# Tuning a minibinder against an Hpt domain-containing protein

The target is an Hpt domain-containing protein from Tranquillimonas rosea.

Target sequence: MNRASSQAQFDGQVSAIRDQFLAGLPDRILEMEALCVALRRAPDRGRIDQLGMHLHKIAGIAGSLGYARLGETARRADATVSQAPAEASAAALWHEIEAQVEQCLDDMEDALDALDRSA

Starting binder: MSRAEGRPVTRMSRLLARAERRVRRALDARPRSPPPSPSADDELASLIAQLIRMRAKVERILSA

Folding the sequences together gives this model.
């Protein structure tokens, strides 16, 4: 069994996943920004849940790709949204996660900046 | 004017500037000898499409 060949294939798969994640960040940032702009004007549970879907996807992968703070911040905000009861106040829930969502946006932008420097 | 309104506008502007720089870099790297490679032209077209899409989305966000 060629262990070195299996190692190279695994490393290539992680690199491809990271590239795909980073390539999708501009669109993800703009989608989350649109939700934040709308939520600052009028909190509503539907848009909070849409943010939660973004946070959930980030939390599932960012830590494994080396983006530890992004992954942990997304995980905490995702847990807050997913654990909120259906009747929870949208305004209170938005207030609770807003800073964490903003931190995720900053960390995603930082990841793009780092990518641009290494290219 | 609020701090919240200023922050999203600033990040969106930086993302647009990034997309513009990527298009400019790809244009500058284009081979002088025509025709350029098909994969290089596909990449440039993809970057331009992304820039146009992002500009339209930012305009919608700011006008909402």
């Amino acid at each position: 069994m060629n262990r070195a060949s299996s190692q190279a294939q695994f490393d290539g798969q992680v690199s491809a996943i990271r590239d795909q994640f980073l390539a999708g960040l501009p669109d993800r940032i703009l989608e989350m920004e649109a939700l934040c702009v709308a939520l600052r004007r009028a909190p509503d549970r539907g848009r909070i849940d849409q943010l939660g879907m973004h946070l959930h996807k980030i939390a599932g992968i960012a830590g494994s790709l080396g983006y530890a703070r992004l992954g942990e911040t997304a995980r905490r905000a995702d847990a807050t949204v997913s654990q909120a009861p259906a009747e929870a106040s949208a305004a209170a829930l938005w207030h609770e996660i807003e800073a964490q969502v903003e931190q995720c946006l900053d960390d995603m932008e930082d990841a793009l900046d780092a990518l641009d420097r290494s290219a | 004017m609020s701090r919240a309104e200023g922050r999203p506008v600033t990040r969106m502007s930086r993302l647009l500037a990034r997309a513009e720089r990527r298009v400019r870099r790809a244009l500058d790297a284009r081979p002088r000898s025509p025709p350029p490679s098909p994969s290089a032209d596909d990449e440039l077209a993809s970057l331009i499409a992304q820039l146009i899409r992002m500009r339209a989305k930012v305009e919608r966000i700011l006008s909402a």

Every structure and every effect on binding here is a computational prediction, not a measurement.

## P8M + K57R

Binder Pro8, in the first helix, rests on target Val37. Lys57, in the second, lies against target Leu30 and pairs with Glu31.

Together, the substitutions are expected to raise affinity, and this candidate becomes the baseline. Met8 reaches target Glu33 as well as Val37, while Arg57 keeps Leu30 and switches its salt bridge to Asp27. Methionine's longer reach may help, though either change could be responsible.

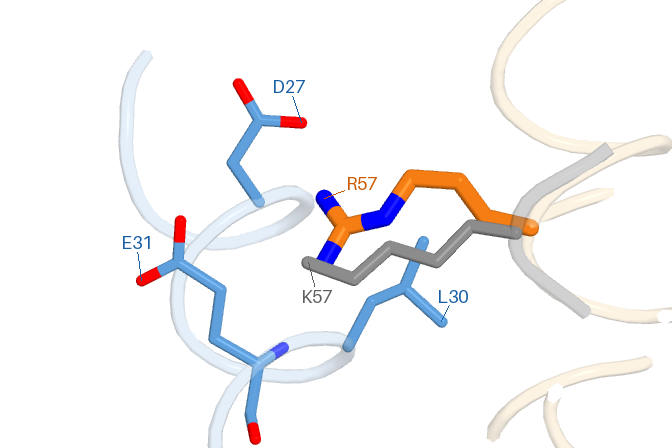
K57R beside target Asp27, Leu30 and Glu31, with the old side chain gray, the new one orange and target residues blue. Throughout, dashed lines are the polar contacts of just the one model drawn; the description keeps to bonds found in a majority of the models.

## G6Q + M12F + R18M

Gly6 has no lasting contact, Met12 packs against target Leu30 and Glu33, and Arg18 pairs with target Asp116.

This variant is predicted to lose affinity. It has no reliable docked structure, leaving the added bulk and the lost charge as untested explanations.

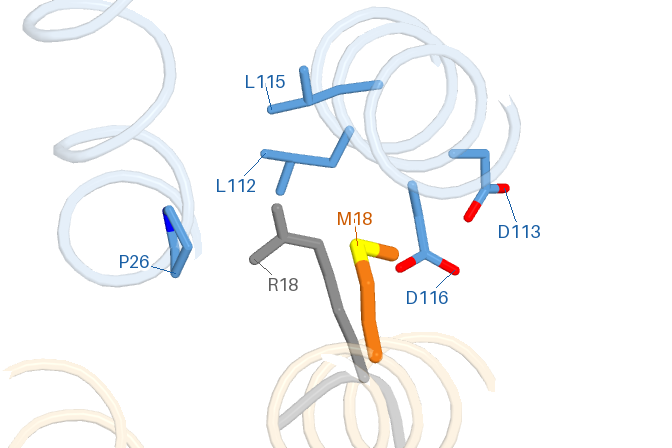
R18M near target Leu112, Leu115 and Asp116.

## M8H + R21L

Met8 covers target Glu33 and Val37, and Arg21 forms a salt bridge with target Asp116.

In silico, this looks like a downgrade, with no convincing binding mode. Histidine may fit the patch less well than flexible methionine, and leucine cannot pair with an acid.

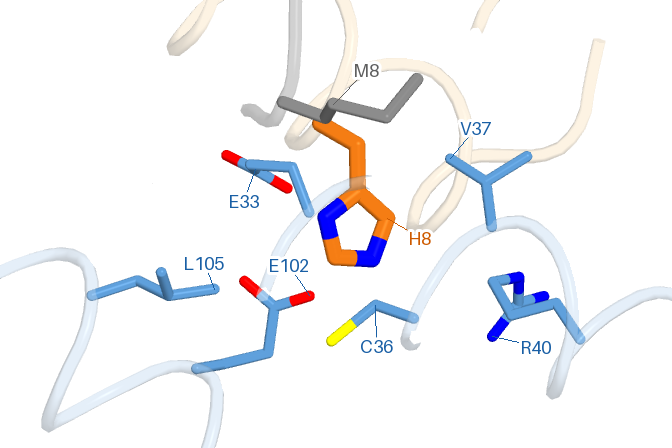
M8H near target Glu33, Val37 and Arg40.

## A4G + R11I + R21Q

Ala4 grazes target Arg40 and Glu102. Arg11 lies on target Leu105 and bridges Glu33, Glu102 and Asp106, while Arg21 pairs with Asp116.

Swap these in and the modelled binder ends up much weaker, its placement uncertain. Leaving those target acids without their arginines is a likely cause.

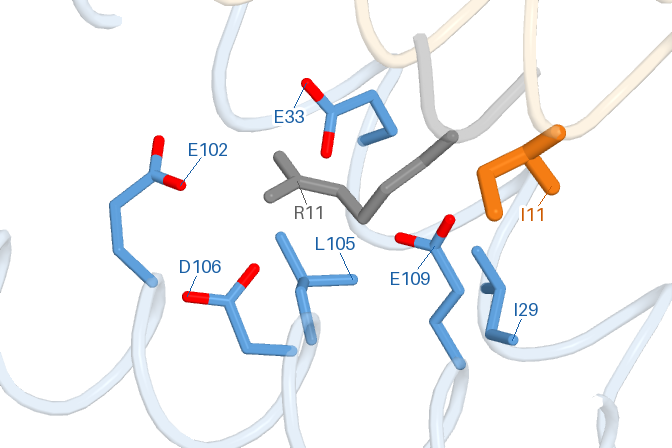
R11I among target Glu33, Glu102, Leu105 and Asp106.

## S13A + M54I + V58S

Ser13 makes no regular contact. In the second helix, Met54 sits on target Leu30 and Val58 just brushes it.

These substitutions are expected to lower affinity. Ile54 and Ser58 keep similar contacts and Ala13 adds none, so the contacts offer little explanation. Both isoleucine and serine favor helices less than methionine does, which might matter.

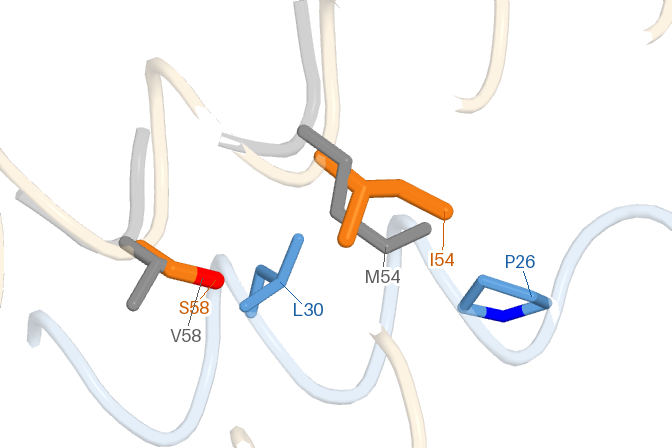
M54I and V58S beside target Pro26 and Leu30.

## R11L + R57K

Arg11 sits in the target's Glu33, Glu102 and Asp106 cluster. Arg57 touches target Leu30 and pairs with Asp27.

The variant is predicted to lose affinity and cannot be placed reliably. Lys57 already worked in the starting model, so suspicion falls on Leu11, which offers the acids no charge.

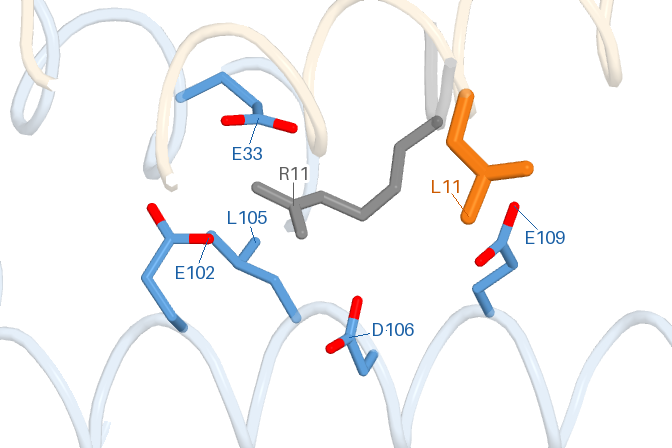
R11L, overlaid on the baseline's pose, near target Glu33, Glu102 and Asp106.

## A4S + R7E + A64V

Ala4 sits at the edge of target Arg40, and Arg7 pairs with target Asp106. Terminal Ala64 makes a backbone hydrogen bond to target Arg41.

Computationally, this is a major downgrade, with no dependable complex. Glu7 would face acids, making repulsion a plausible cause.

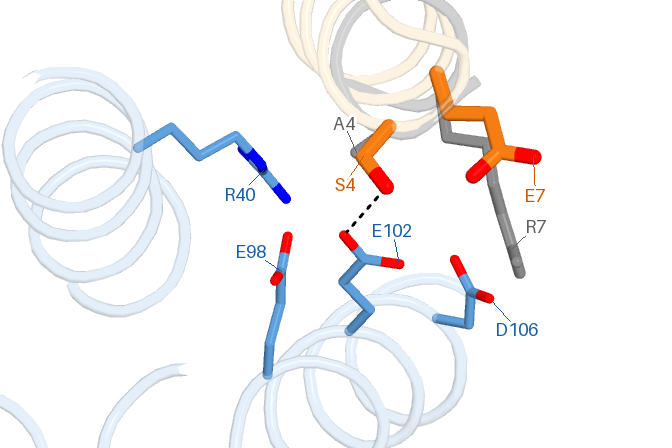
A4S and R7E near target Arg40, Glu102 and Asp106.

## R7L + R21L

Arg7 and Arg21 form salt bridges far apart along the first helix, with target Asp106 and Asp116 respectively.

Put leucine at both and predicted binding ends up far weaker, with no clear docking position. Hydrophobic side chains seem poor substitutes for this pair of charges.

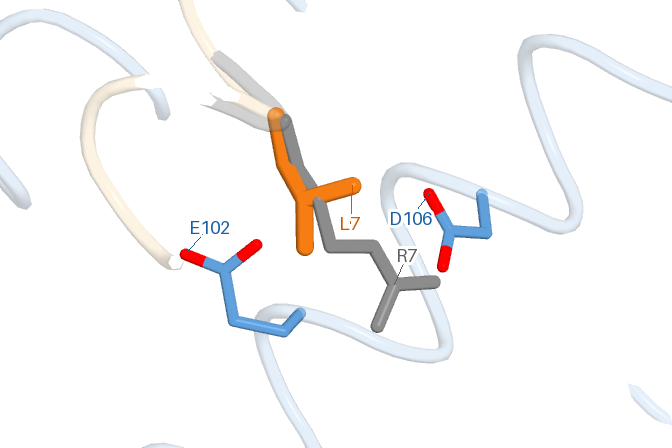
R7L near target Glu102 and Asp106.

## A4R + M8F + R11K

Ala4 skims target Arg40, Met8 lies over target Glu33 and Val37, and Arg11 engages the acidic cluster.

The combination is expected to lower affinity sharply and gives no trustworthy structure. Lysine keeps the charge but lacks arginine's broad hydrogen-bonding head. Arg4 could also repel target Arg40, or Phe8 could crowd its patch.

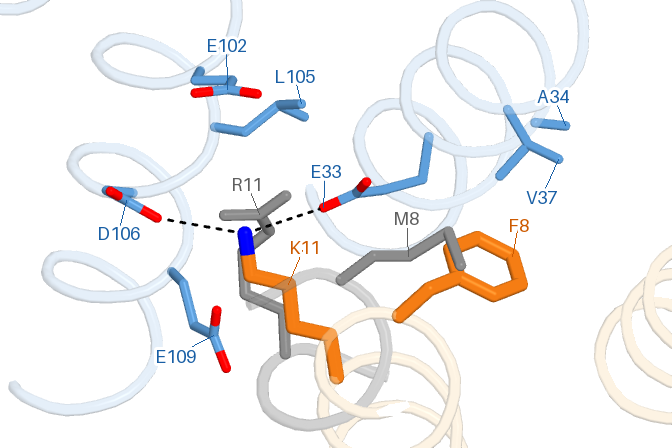
R11K and M8F near target Glu33, Val37, Glu102 and Asp106.

## T10D + R18M + D41L

Thr10 grazes target Glu109, Arg18 pairs with target Asp116, and binder Asp41 has no persistent contact.

This variant is predicted to gain affinity and becomes the baseline. Met18 packs against target Leu112 and Asp116, while Asp10 and Leu41 make no stable contact. Binder Arg7 and Arg11 gain salt bridges to target Glu102 and Glu109. Methionine may suit the leucine's nonpolar surface, but R18M also appeared in a losing candidate, so its own contribution is unclear.

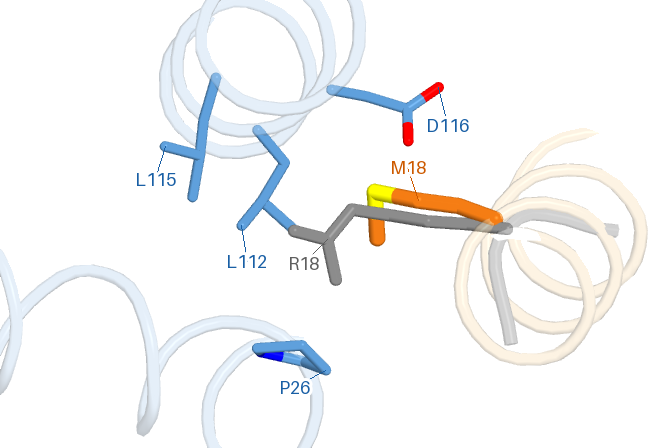
R18M beside target Leu112, Leu115 and Asp116.

## D42R + E43K + R55K

Asp42, Glu43 and Arg55 all lie in the second helix, without lasting target contacts.

In silico, this looks like a large upgrade, and it becomes the baseline. The new side chains also stay off the interface, although binder Gln50 gains a hydrogen bond to target Asp27. Direct contacts hardly explain so large a gain. The more positive binder may be drawn to the acidic target face, or its helix may settle differently.

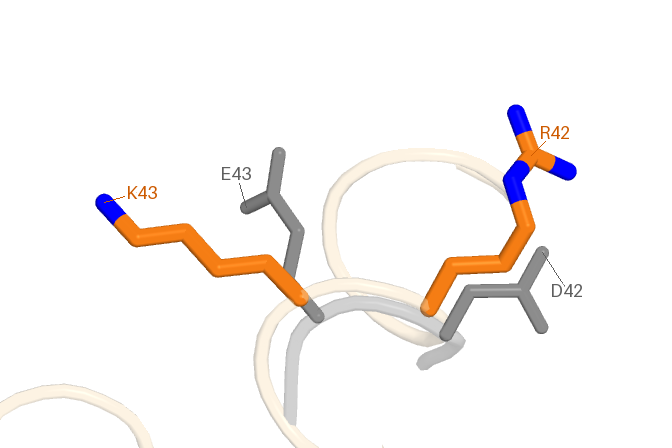
D42R and E43K, with no target residue close enough to draw.

## R22S + Q50A + M54I

Arg22 lightly touches target Pro26, Leu112, Leu115 and Asp116. Gln50 rests on target Pro26 and hydrogen-bonds to Asp27 and the Ala23 backbone. Met54 covers target Pro26 and Leu30.

With these swapped in, the modelled binder ends up much weaker. Ala50 loses the hydrogen bonds, Ile54 only grazes target Leu30, and Ser22 only grazes Asp116. Binder Leu15 and Val58 also leave target Leu30, suggesting that the shorter side chains loosen the whole patch.

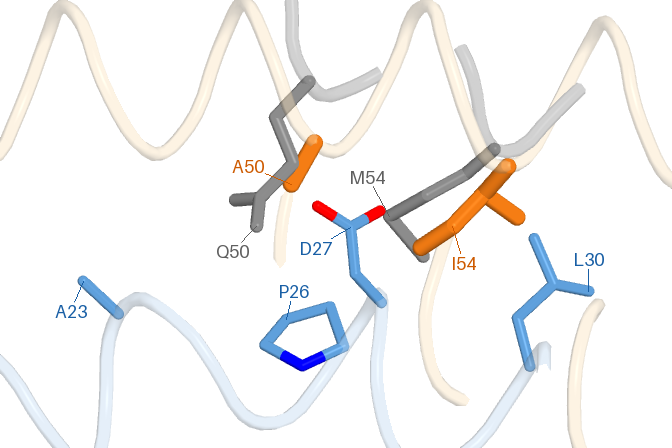
Q50A and M54I near target Ala23, Pro26, Asp27 and Leu30.

## M12F + M54I + A56T

Met12 and Met54 meet target Leu30 from different helices, with Met54 also reaching Pro26. Ala56 has no regular contact.

These changes are expected to lower affinity substantially. Phe12 adds target Glu33 and Thr56 adds nothing, while Ile54 loses Pro26 and binder Gln50 loses its bond to Asp27. Branched isoleucine may lack the reach needed here, though it is never tested alone.

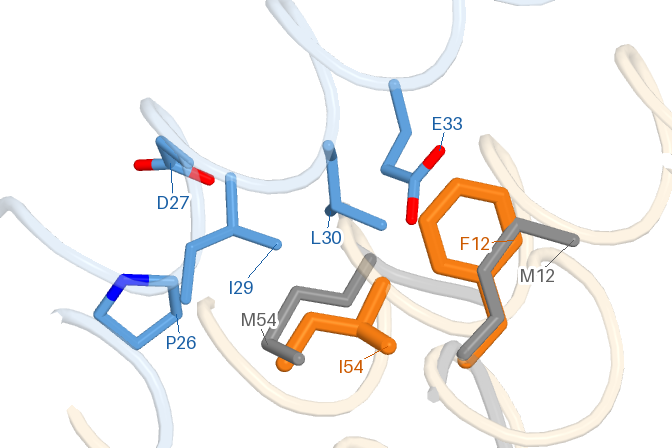
M54I and M12F around target Pro26, Leu30 and Glu33.

## R22W + R25K + I61V

Arg22 skims the target near Leu115. Arg25 holds target Asp116 by both side chain and backbone, and Ile61 packs against target Ala34.

The variant is predicted to lose much affinity, and its docking is uncertain. Tryptophan may crowd the site, lysine may not reproduce arginine's grip, and valine may fall short of target Ala34.

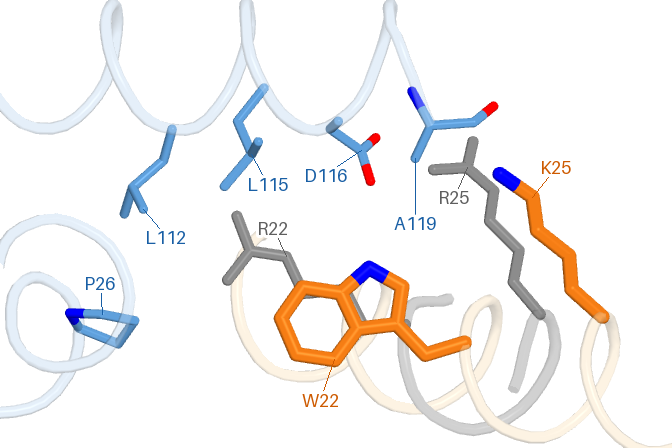
R22W and R25K, overlaid on the baseline's pose, near target Leu115, Asp116 and Ala119.

## A4P + M12F

Ala4 rests against target Arg40, and Met12 against target Leu30.

The calculation makes this look like a downgrade. Pro4 keeps its contact and Phe12 adds target Glu33, but binder Leu15 loses target Leu30. The rigid ring may disturb nearby packing, consistent with every Phe12 candidate losing, although proline could also distort the helix.

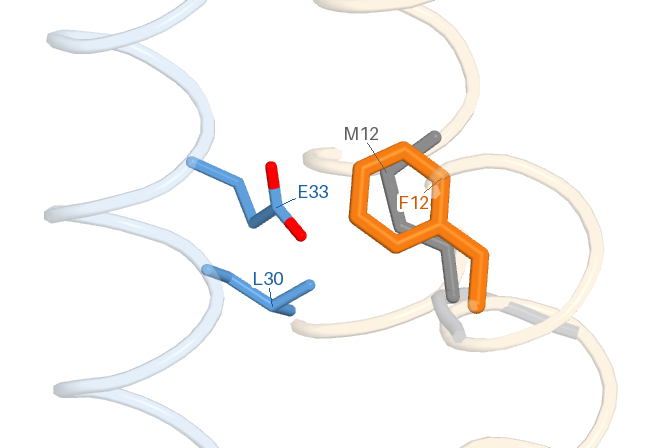
M12F beside target Leu30 and Glu33.

## R7K + R21P + R25Q

Arg7 now only brushes target Glu102, while Arg21 and Arg25 both pair with target Asp116.

Make these swaps and predicted binding ends up far weaker, with no credible bound arrangement. Target Asp116 loses its charged partners, and a mid-helix proline probably disrupts the backbone too.

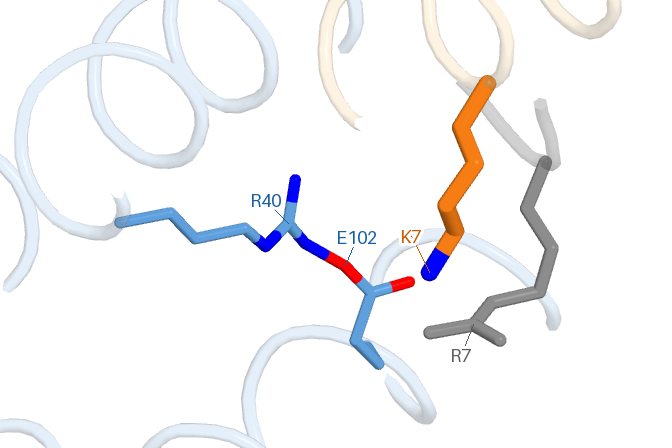
R7K near target Arg40 and Glu102.

## L15M + R57N + I61Y

Leu15 packs against target Ile29 and Leu30. Arg57 lies on target Leu30 and now pairs with Glu31, and Ile61 touches target Ala34.

These substitutions are expected to lower affinity greatly. Met15 trades target Leu30 for Pro26 and Leu112, Asn57 loses the salt bridge and only grazes Leu30, and Tyr61 stays on Ala34. Binder Val58 also leaves target Leu30, so uncovering that leucine is a likely cost.

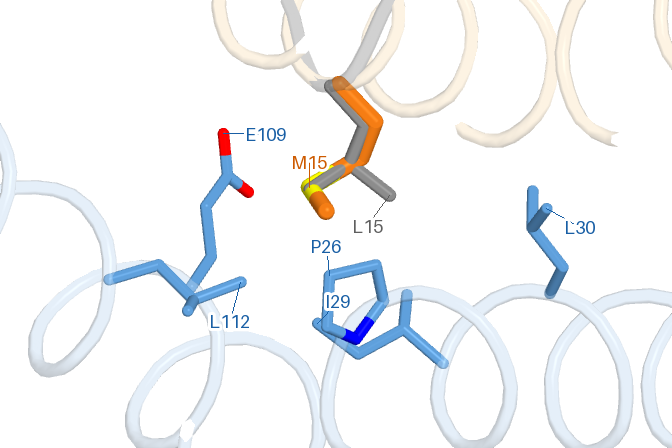
L15M among target Pro26, Ile29, Leu30 and Leu112.

## What the predictions favor

The best design carries P8M + T10D + R18M + D41L + D42R + E43K + R55K + K57R. It is predicted to bind far better than the starting design, with a confidently modelled interface.

Final binder: MSRAEGRMVDRMSRLLAMAERRVRRALDARPRSPPPSPSALRKLASLIAQLIRMKARVERILSA

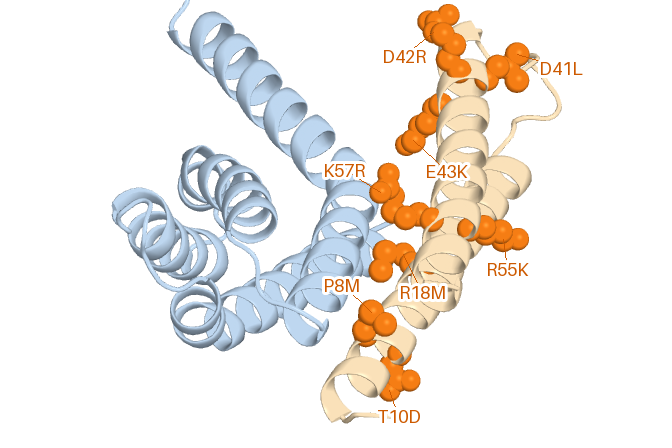
The final complex, with the target pale blue, the binder pale orange and changed side chains as orange spheres.

The predictions favor close, nonpolar packing around target Leu30, supplied by binder Met12, Leu15, Met54, Val58 and the stem of Arg57. Binder Met8, Met18 and Ile61 extend that cover to target Val37, Leu112 and Ala34.

Around this patch, they favor positive side chains facing the target's acids. Binder Arg11 engages target Glu33, Glu102, Asp106 and Glu109, with Arg14 also on Glu109. Binder Arg21 and Arg25 hold target Asp116, while Arg53 and Arg57 meet target Asp27 and Glu31. Binder Gln50 adds hydrogen bonds at target Ala23 and Asp27, and extra positive charge away from the interface may help.

Since substitutions always come in groups, the warnings are inferences. The predictions argue against replacing binder Arg7, Arg11, Arg21 or Arg25, even with lysine where that was tried. They also disfavor phenylalanine at 12, isoleucine at 54, proline in the first helix, and shorter side chains that uncover target Pro26 and Leu30.